Edits to a minibinder against an IraD/Gp25-like domain-containing protein

The target was an IraD/Gp25-like domain-containing protein from Methylococcaceae, possibly a single domain of it: MSLLNILSAYDEKDDTDDIGDIIDNLNNILNSKQGYSYFLQNFGIPDYNHISSREIIAQAVIHDVRENIENFEPRVKLLDIVELNDDALFRLSFRIDCVVRKNARSLSMYLDPLQERYHVSSI

The starting binder was: SMMKRYWRRRLLKTFIKIERLRGYSEKEVREDVRQANEILDKKTWRAIRALFYILLDILEELEQ

All structures and effects on binding were computed rather than measured, and may be mistaken.

The first mutant carried D32E, N37Q and I48V. Of these binder positions, only Asp32 in helix 2 steadily touched the target, at Leu4. It ranked about level with the start, which remained the running best. The pose shifted, but Glu32 still met target Leu4 and the other two positions stayed disengaged, so these conservative edits probably changed little that mattered.

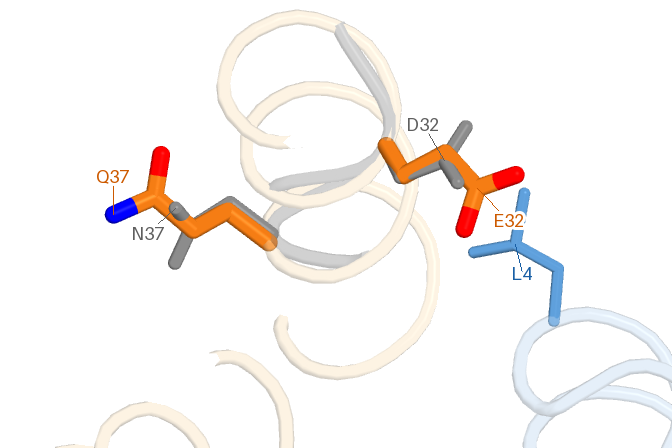
D32E and N37Q with target Leu4, the old binder overlaid on the new pose; old side chains are gray, new ones orange and target residues blue. Only one of the repeated predictions is pictured each time, with dashes for its possible hydrogen bonds; some don't hold up in repeat predictions, and the text doesn't count them.

Next came L40H and K43H. Binder Leu40 had grazed target Leu7, while Lys43, in a binder loop, hydrogen-bonded to the target backbone at Leu7 and Tyr10. Predicted binding was far weaker, and the mutant could not be placed reliably. Histidine may lack the reach to replace lysine, though either edit could have been responsible.

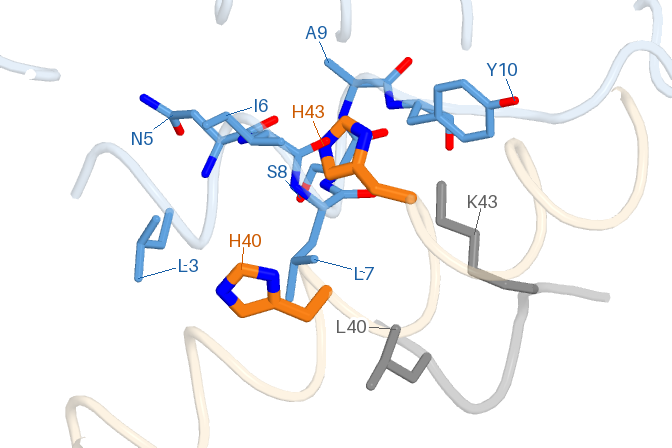
K43H and L40H overlaid on the earlier pose, with target Leu7, Tyr10 and their neighbours.

A36I and R46E changed a binder alanine that brushed target Leu4 and Leu7 and an arginine that brushed target Glu12. This mutant ranked far lower. No trustworthy pose emerged, but isoleucine might have crowded the leucines, and glutamate might have been repelled by the acidic target loop.

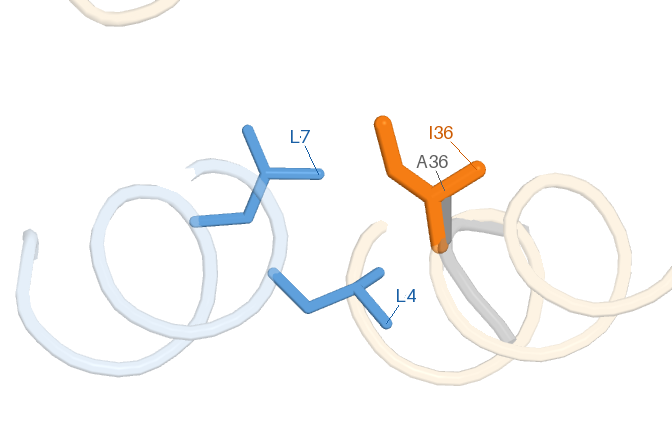
A36I overlaid on the earlier pose, beside target Leu4 and Leu7.

K17Y and A47Q followed. Binder Lys17 in helix 1 had no steady partner, and Ala47 in helix 3 rested against target Tyr10. The modelled interaction got much stronger, making this the running best. In a shifted pose, Tyr17 lay against target Phe39, while Gln47 kept the Tyr10 contact and hydrogen-bonded to the backbone of target Glu12, a residue to which binder Thr44 lost its bond. Helix 1 also reached target Asn71, Pro74 and Arg75. Both the aromatic pairing and the longer polar side chain plausibly helped.

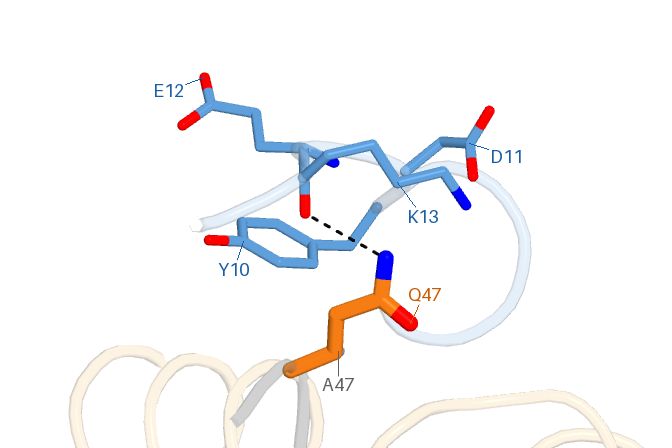
A47Q with target Tyr10 through Lys13, the old binder overlaid on the new pose.

Onto that design went T14V, I18V and I48V. Binder Thr14 had touched target Phe39, Ile18 had touched target Leu3, and Ile48 had no lasting contact. The mutant came out ahead in the prediction and became the running best. Val14 met both Phe39 and Leu40 of the target, Val18 retained its partner, and Val48 stayed uninvolved. Binder Tyr6 and Arg22 gained bonds to the target backbone. Trading threonine's hydroxyl for a methyl may have suited the nonpolar patch, but that edit was not isolated.

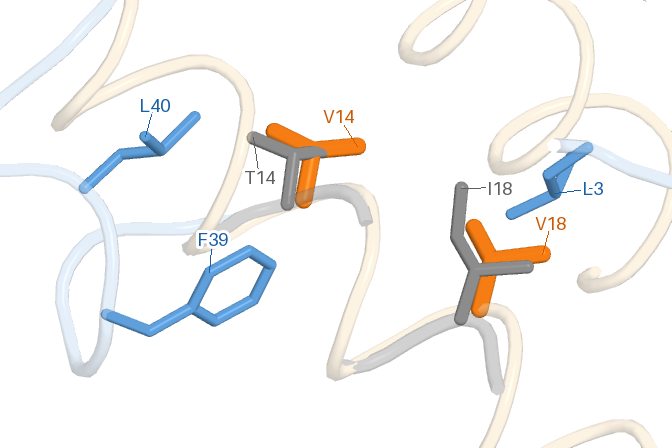
T14V and I18V with target Leu3, Phe39 and Leu40.

The next pair was Y6N and L56Y. Binder Tyr6 had leaned on target Pro74 and bonded to the target backbone at Asn71 and Phe72; Leu56 lay against target Tyr36 and Phe43. Predicted binding was much stronger, and both edits were carried forward. Asn6 made no steady contact, but Tyr56 nestled against target Ser32, Leu40 and Phe43 and hydrogen-bonded to the backbone of target Lys33. Binder Glu60 bonded there too, and Tyr53 reached target Ile29. A ring with a polar tip probably suited this mixed surface, although Y6N may have contributed.

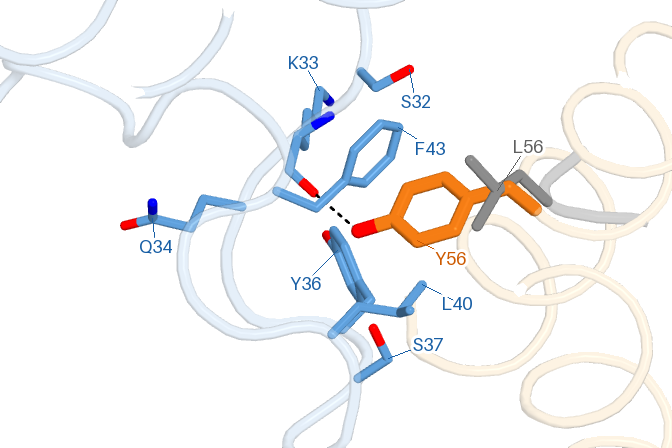
L56Y among target residues including Ser32, Lys33, Tyr36, Leu40 and Phe43.

R49M and A50V altered neighbours in helix 3. Arg49 had formed a salt bridge with target Asp21 and touched target Asn25, while Ala50 sat against target Tyr10. The mutant fell far behind in the prediction. Val50 kept its contact, but Met49 only skimmed target Arg75, and binder Arg46 lost bonds to target Asp14 and Thr16. Losing the charge pair likely outweighed any relief of repulsion from Arg75, though valine's bulk may also have mattered.

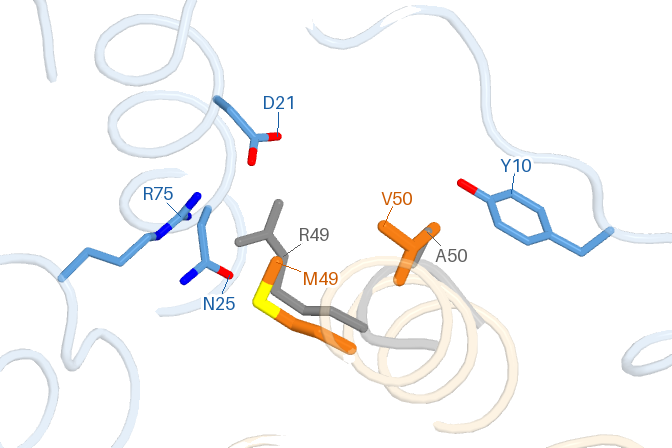
R49M and A50V with target Tyr10, Asp21, Asn25 and Arg75.

R46H and R49Y replaced both arginines. Binder Arg46 had made salt bridges with target Asp14, Asp18 and Asp21, sharing the last with Arg49. The modelled interaction got far weaker. His46 made only glancing contacts, and Tyr49 hydrogen-bonded to target Asn25, while binder Tyr53 lost its own bond there. Largely neutral rings seemed poor substitutes for long, positive side chains facing clustered aspartates.

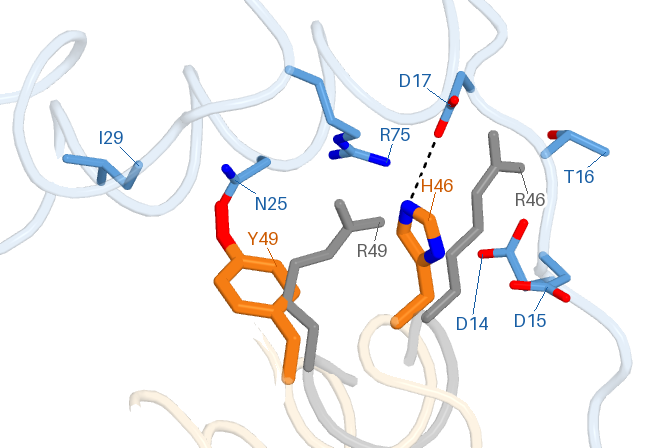
R46H and R49Y with target Asp14 through Asp17, Asn25, Ile29 and Arg75.

Another mutant combined Y17I, E60W and E63D. Binder Tyr17 had covered target Tyr38 and Phe39, both glutamates touched target Tyr36, and Glu60 also held target Lys33. It ranked lower than the running best. Ile17 kept only Phe39, Trp60 kept only Lys33, and Asp63 scarcely reached Tyr36. Thinner coverage of these target aromatics was a plausible cause.

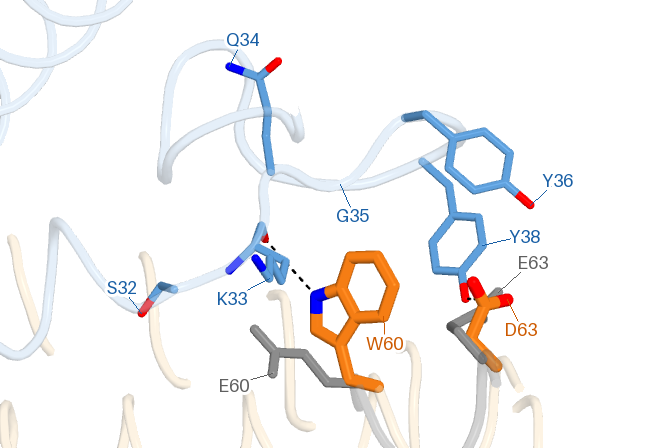
E60W and E63D with target residues including Lys33, Tyr36 and Tyr38.

V18A, R46H and L55Y came together. Binder Val18 had contacted target Leu3, Arg46 the aspartate cluster, and Leu55, faintly, target Leu3 and Leu7. The result was expected to be a weaker binder. Ala18 hardly reached its partner, and His46 touched target Asp14 without any salt bridge. Tyr55 settled against target Leu3, Ile6 and Leu7 and added backbone hydrogen bonds as nearby packing rearranged, apparently too little to offset the losses.

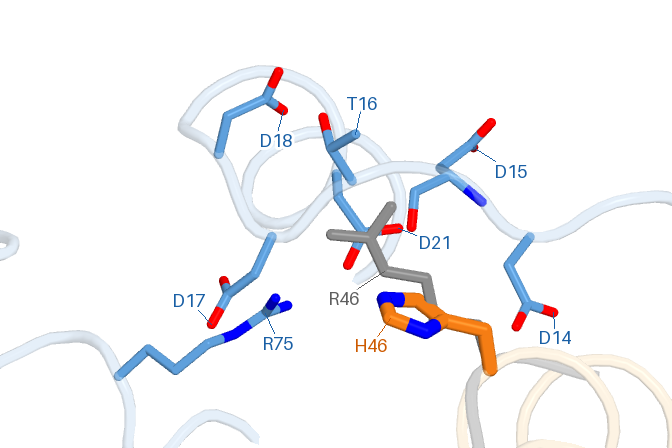
R46H with target Asp14 through Asp18, Asp21 and Arg75.

I58L, L59A and E60D lay late in helix 3. Ile58 had grazed target Leu3 and Ile6, Leu59 touched target Tyr36, and Glu60 engaged target Lys33 and Tyr36. Predicted binding was essentially unchanged, and the edits were not kept. Leu58 remained marginal, Ala59 lost contact, and Asp60 lost the backbone bond. Those contacts may have been dispensable, or offset by new ones from binder Lys43 and Glu63 to target Ser8 and Tyr38, respectively.

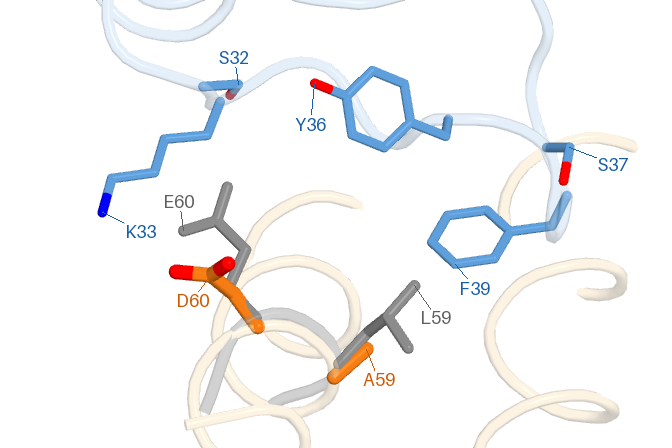
E60D and L59A with target Lys33, Tyr36 and nearby residues.

L55E and E60N revisited the binder leucine near target Leu3 and Leu7 and the glutamate on target Lys33 and Tyr36. The mutant came out behind in the prediction. Glu55 pressed against Leu3, Asn60 kept only the backbone bond, and binder Leu11 lost target Leu7. Since a change at position 60 had just been tolerated, placing a charge among leucines seemed the likelier cost.

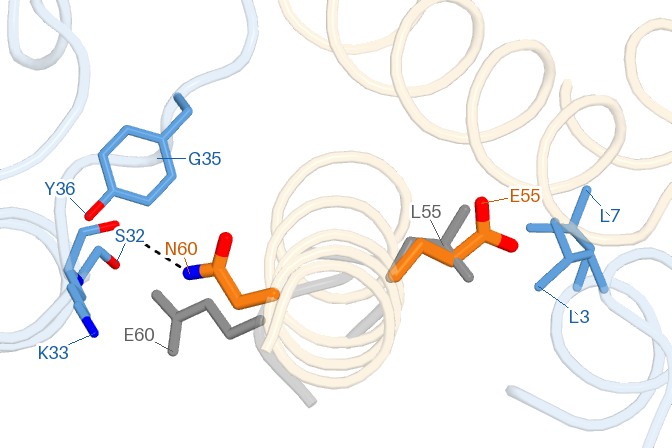
E60N and L55E with target residues including Leu3, Leu7, Lys33 and Tyr36.

Then came R10L and Q47M. Binder Arg10 had lain against target Leu40 and Phe72, and Gln47 against target Tyr10; they bonded to the target backbone at Asn71 and Glu12, respectively. This pair ranked far lower, with no dependable pose. Neither new side chain could donate those hydrogen bonds, which may explain the drop.

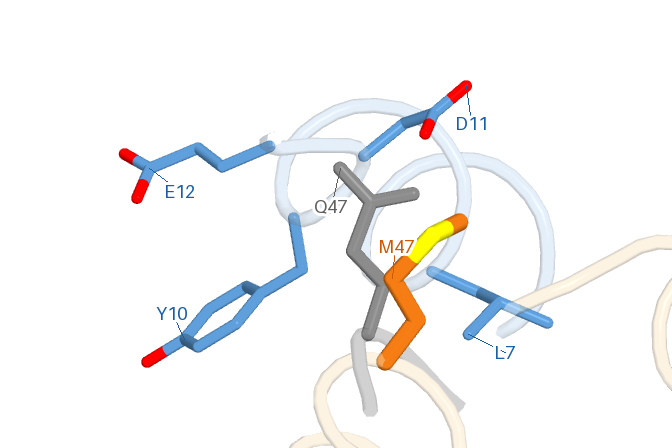
Q47M overlaid on the earlier pose, with target Leu7, Tyr10, Asp11 and Glu12.

L21K and A50P changed a binder leucine without a steady partner and the alanine against target Tyr10. Predicted binding became much weaker, and the binder's placement was uncertain. Proline lacks the backbone amide hydrogen a helix uses, so it probably distorted helix 3.

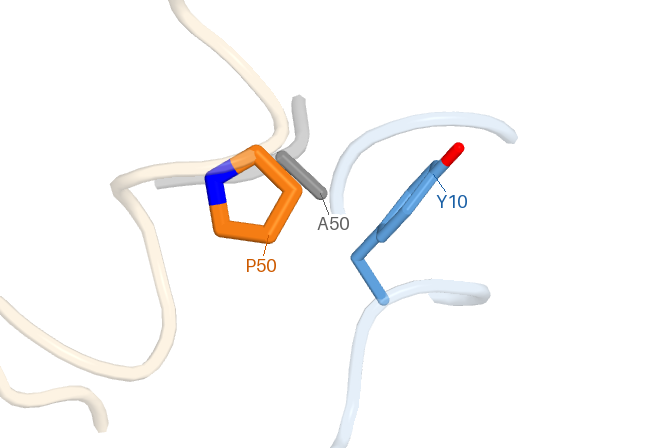
A50P overlaid on the earlier pose, beside target Tyr10.

V18L and Y53R were tried next. Binder Val18 had touched target Leu3, while Tyr53 hydrogen-bonded to target Asn25 and fitted against target Asn28, Ile29 and Phe43. The mutant was expected to be a far weaker binder. There was no reliable pose to inspect, but replacing a ring with a charge on that partly nonpolar surface seemed more disruptive than V18L.

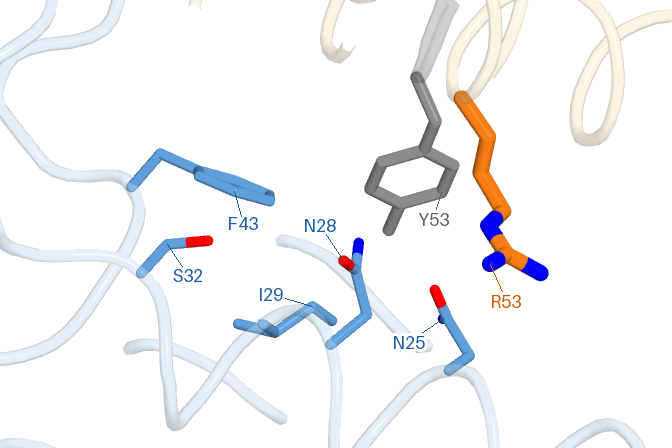
Y53R overlaid on the earlier pose, with target Asn25, Asn28, Ile29, Ser32 and Phe43.

R22K and Q35D replaced a binder arginine that skimmed target Met1 and Leu3 and a glutamine resting on target Leu4. The modelled interaction held about steady, so the running best stayed. Lys22 had no lasting contact and Asp35 still met Leu4, suggesting fairly tolerant positions.

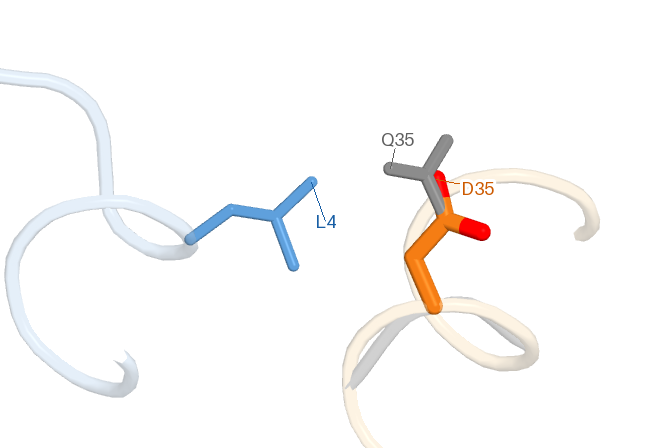
Q35D beside target Leu4.

W7S and R22Q changed binder Trp7, which lightly touched target Asn25 and Phe72, and the same Arg22. The mutant ranked far lower. Ser7 made no steady contact and Gln22 grazed target Leu3; binder Met3 lost target Pro74, while Lys43 gained a bond to target Ser8. These modest contact changes did not explain so large a drop.

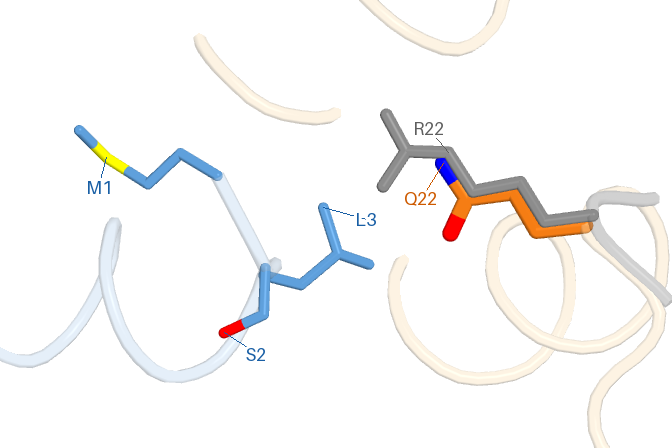
R22Q with target Met1, Ser2 and Leu3.

The best design overall carried Y6N, T14V, K17Y, I18V, A47Q, I48V and L56Y, and ranked far higher than the start, with a confidently predicted interface: SMMKRNWRRRLLKVFIYVERLRGYSEKEVREDVRQANEILDKKTWRQVRALFYILYDILEELEQ

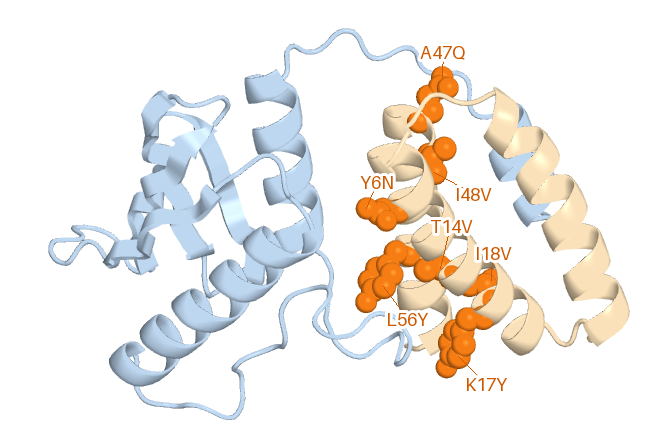
The final complex, with the target pale blue, the binder pale orange and side chains changed from the start as orange spheres.

The predictions favored long, positive side chains at binder positions 46 and 49, facing the target's Asp14, Asp18 and Asp21 cluster. They favored nonpolar binder residues, including Leu11, Phe15, Val18 and Leu51, over the target's leucine-rich first helix, with a small Ala50 against target Tyr10. Binder tyrosines at 17, 53 and 56 covered the surface around target Phe39 and Phe43, while binder Arg10, Lys43 and Gln47 supplied hydrogen bonds to the target backbone.

Because edits always came in groups, these individual preferences remain inferences. On that footing, the predictions argued against neutralizing or reversing the helix 3 arginines, removing those hydrogen-bond donors, putting charge at binder position 53 or 55, or placing proline within helix 3. They also favored keeping binder Trp7, however slight its contacts looked.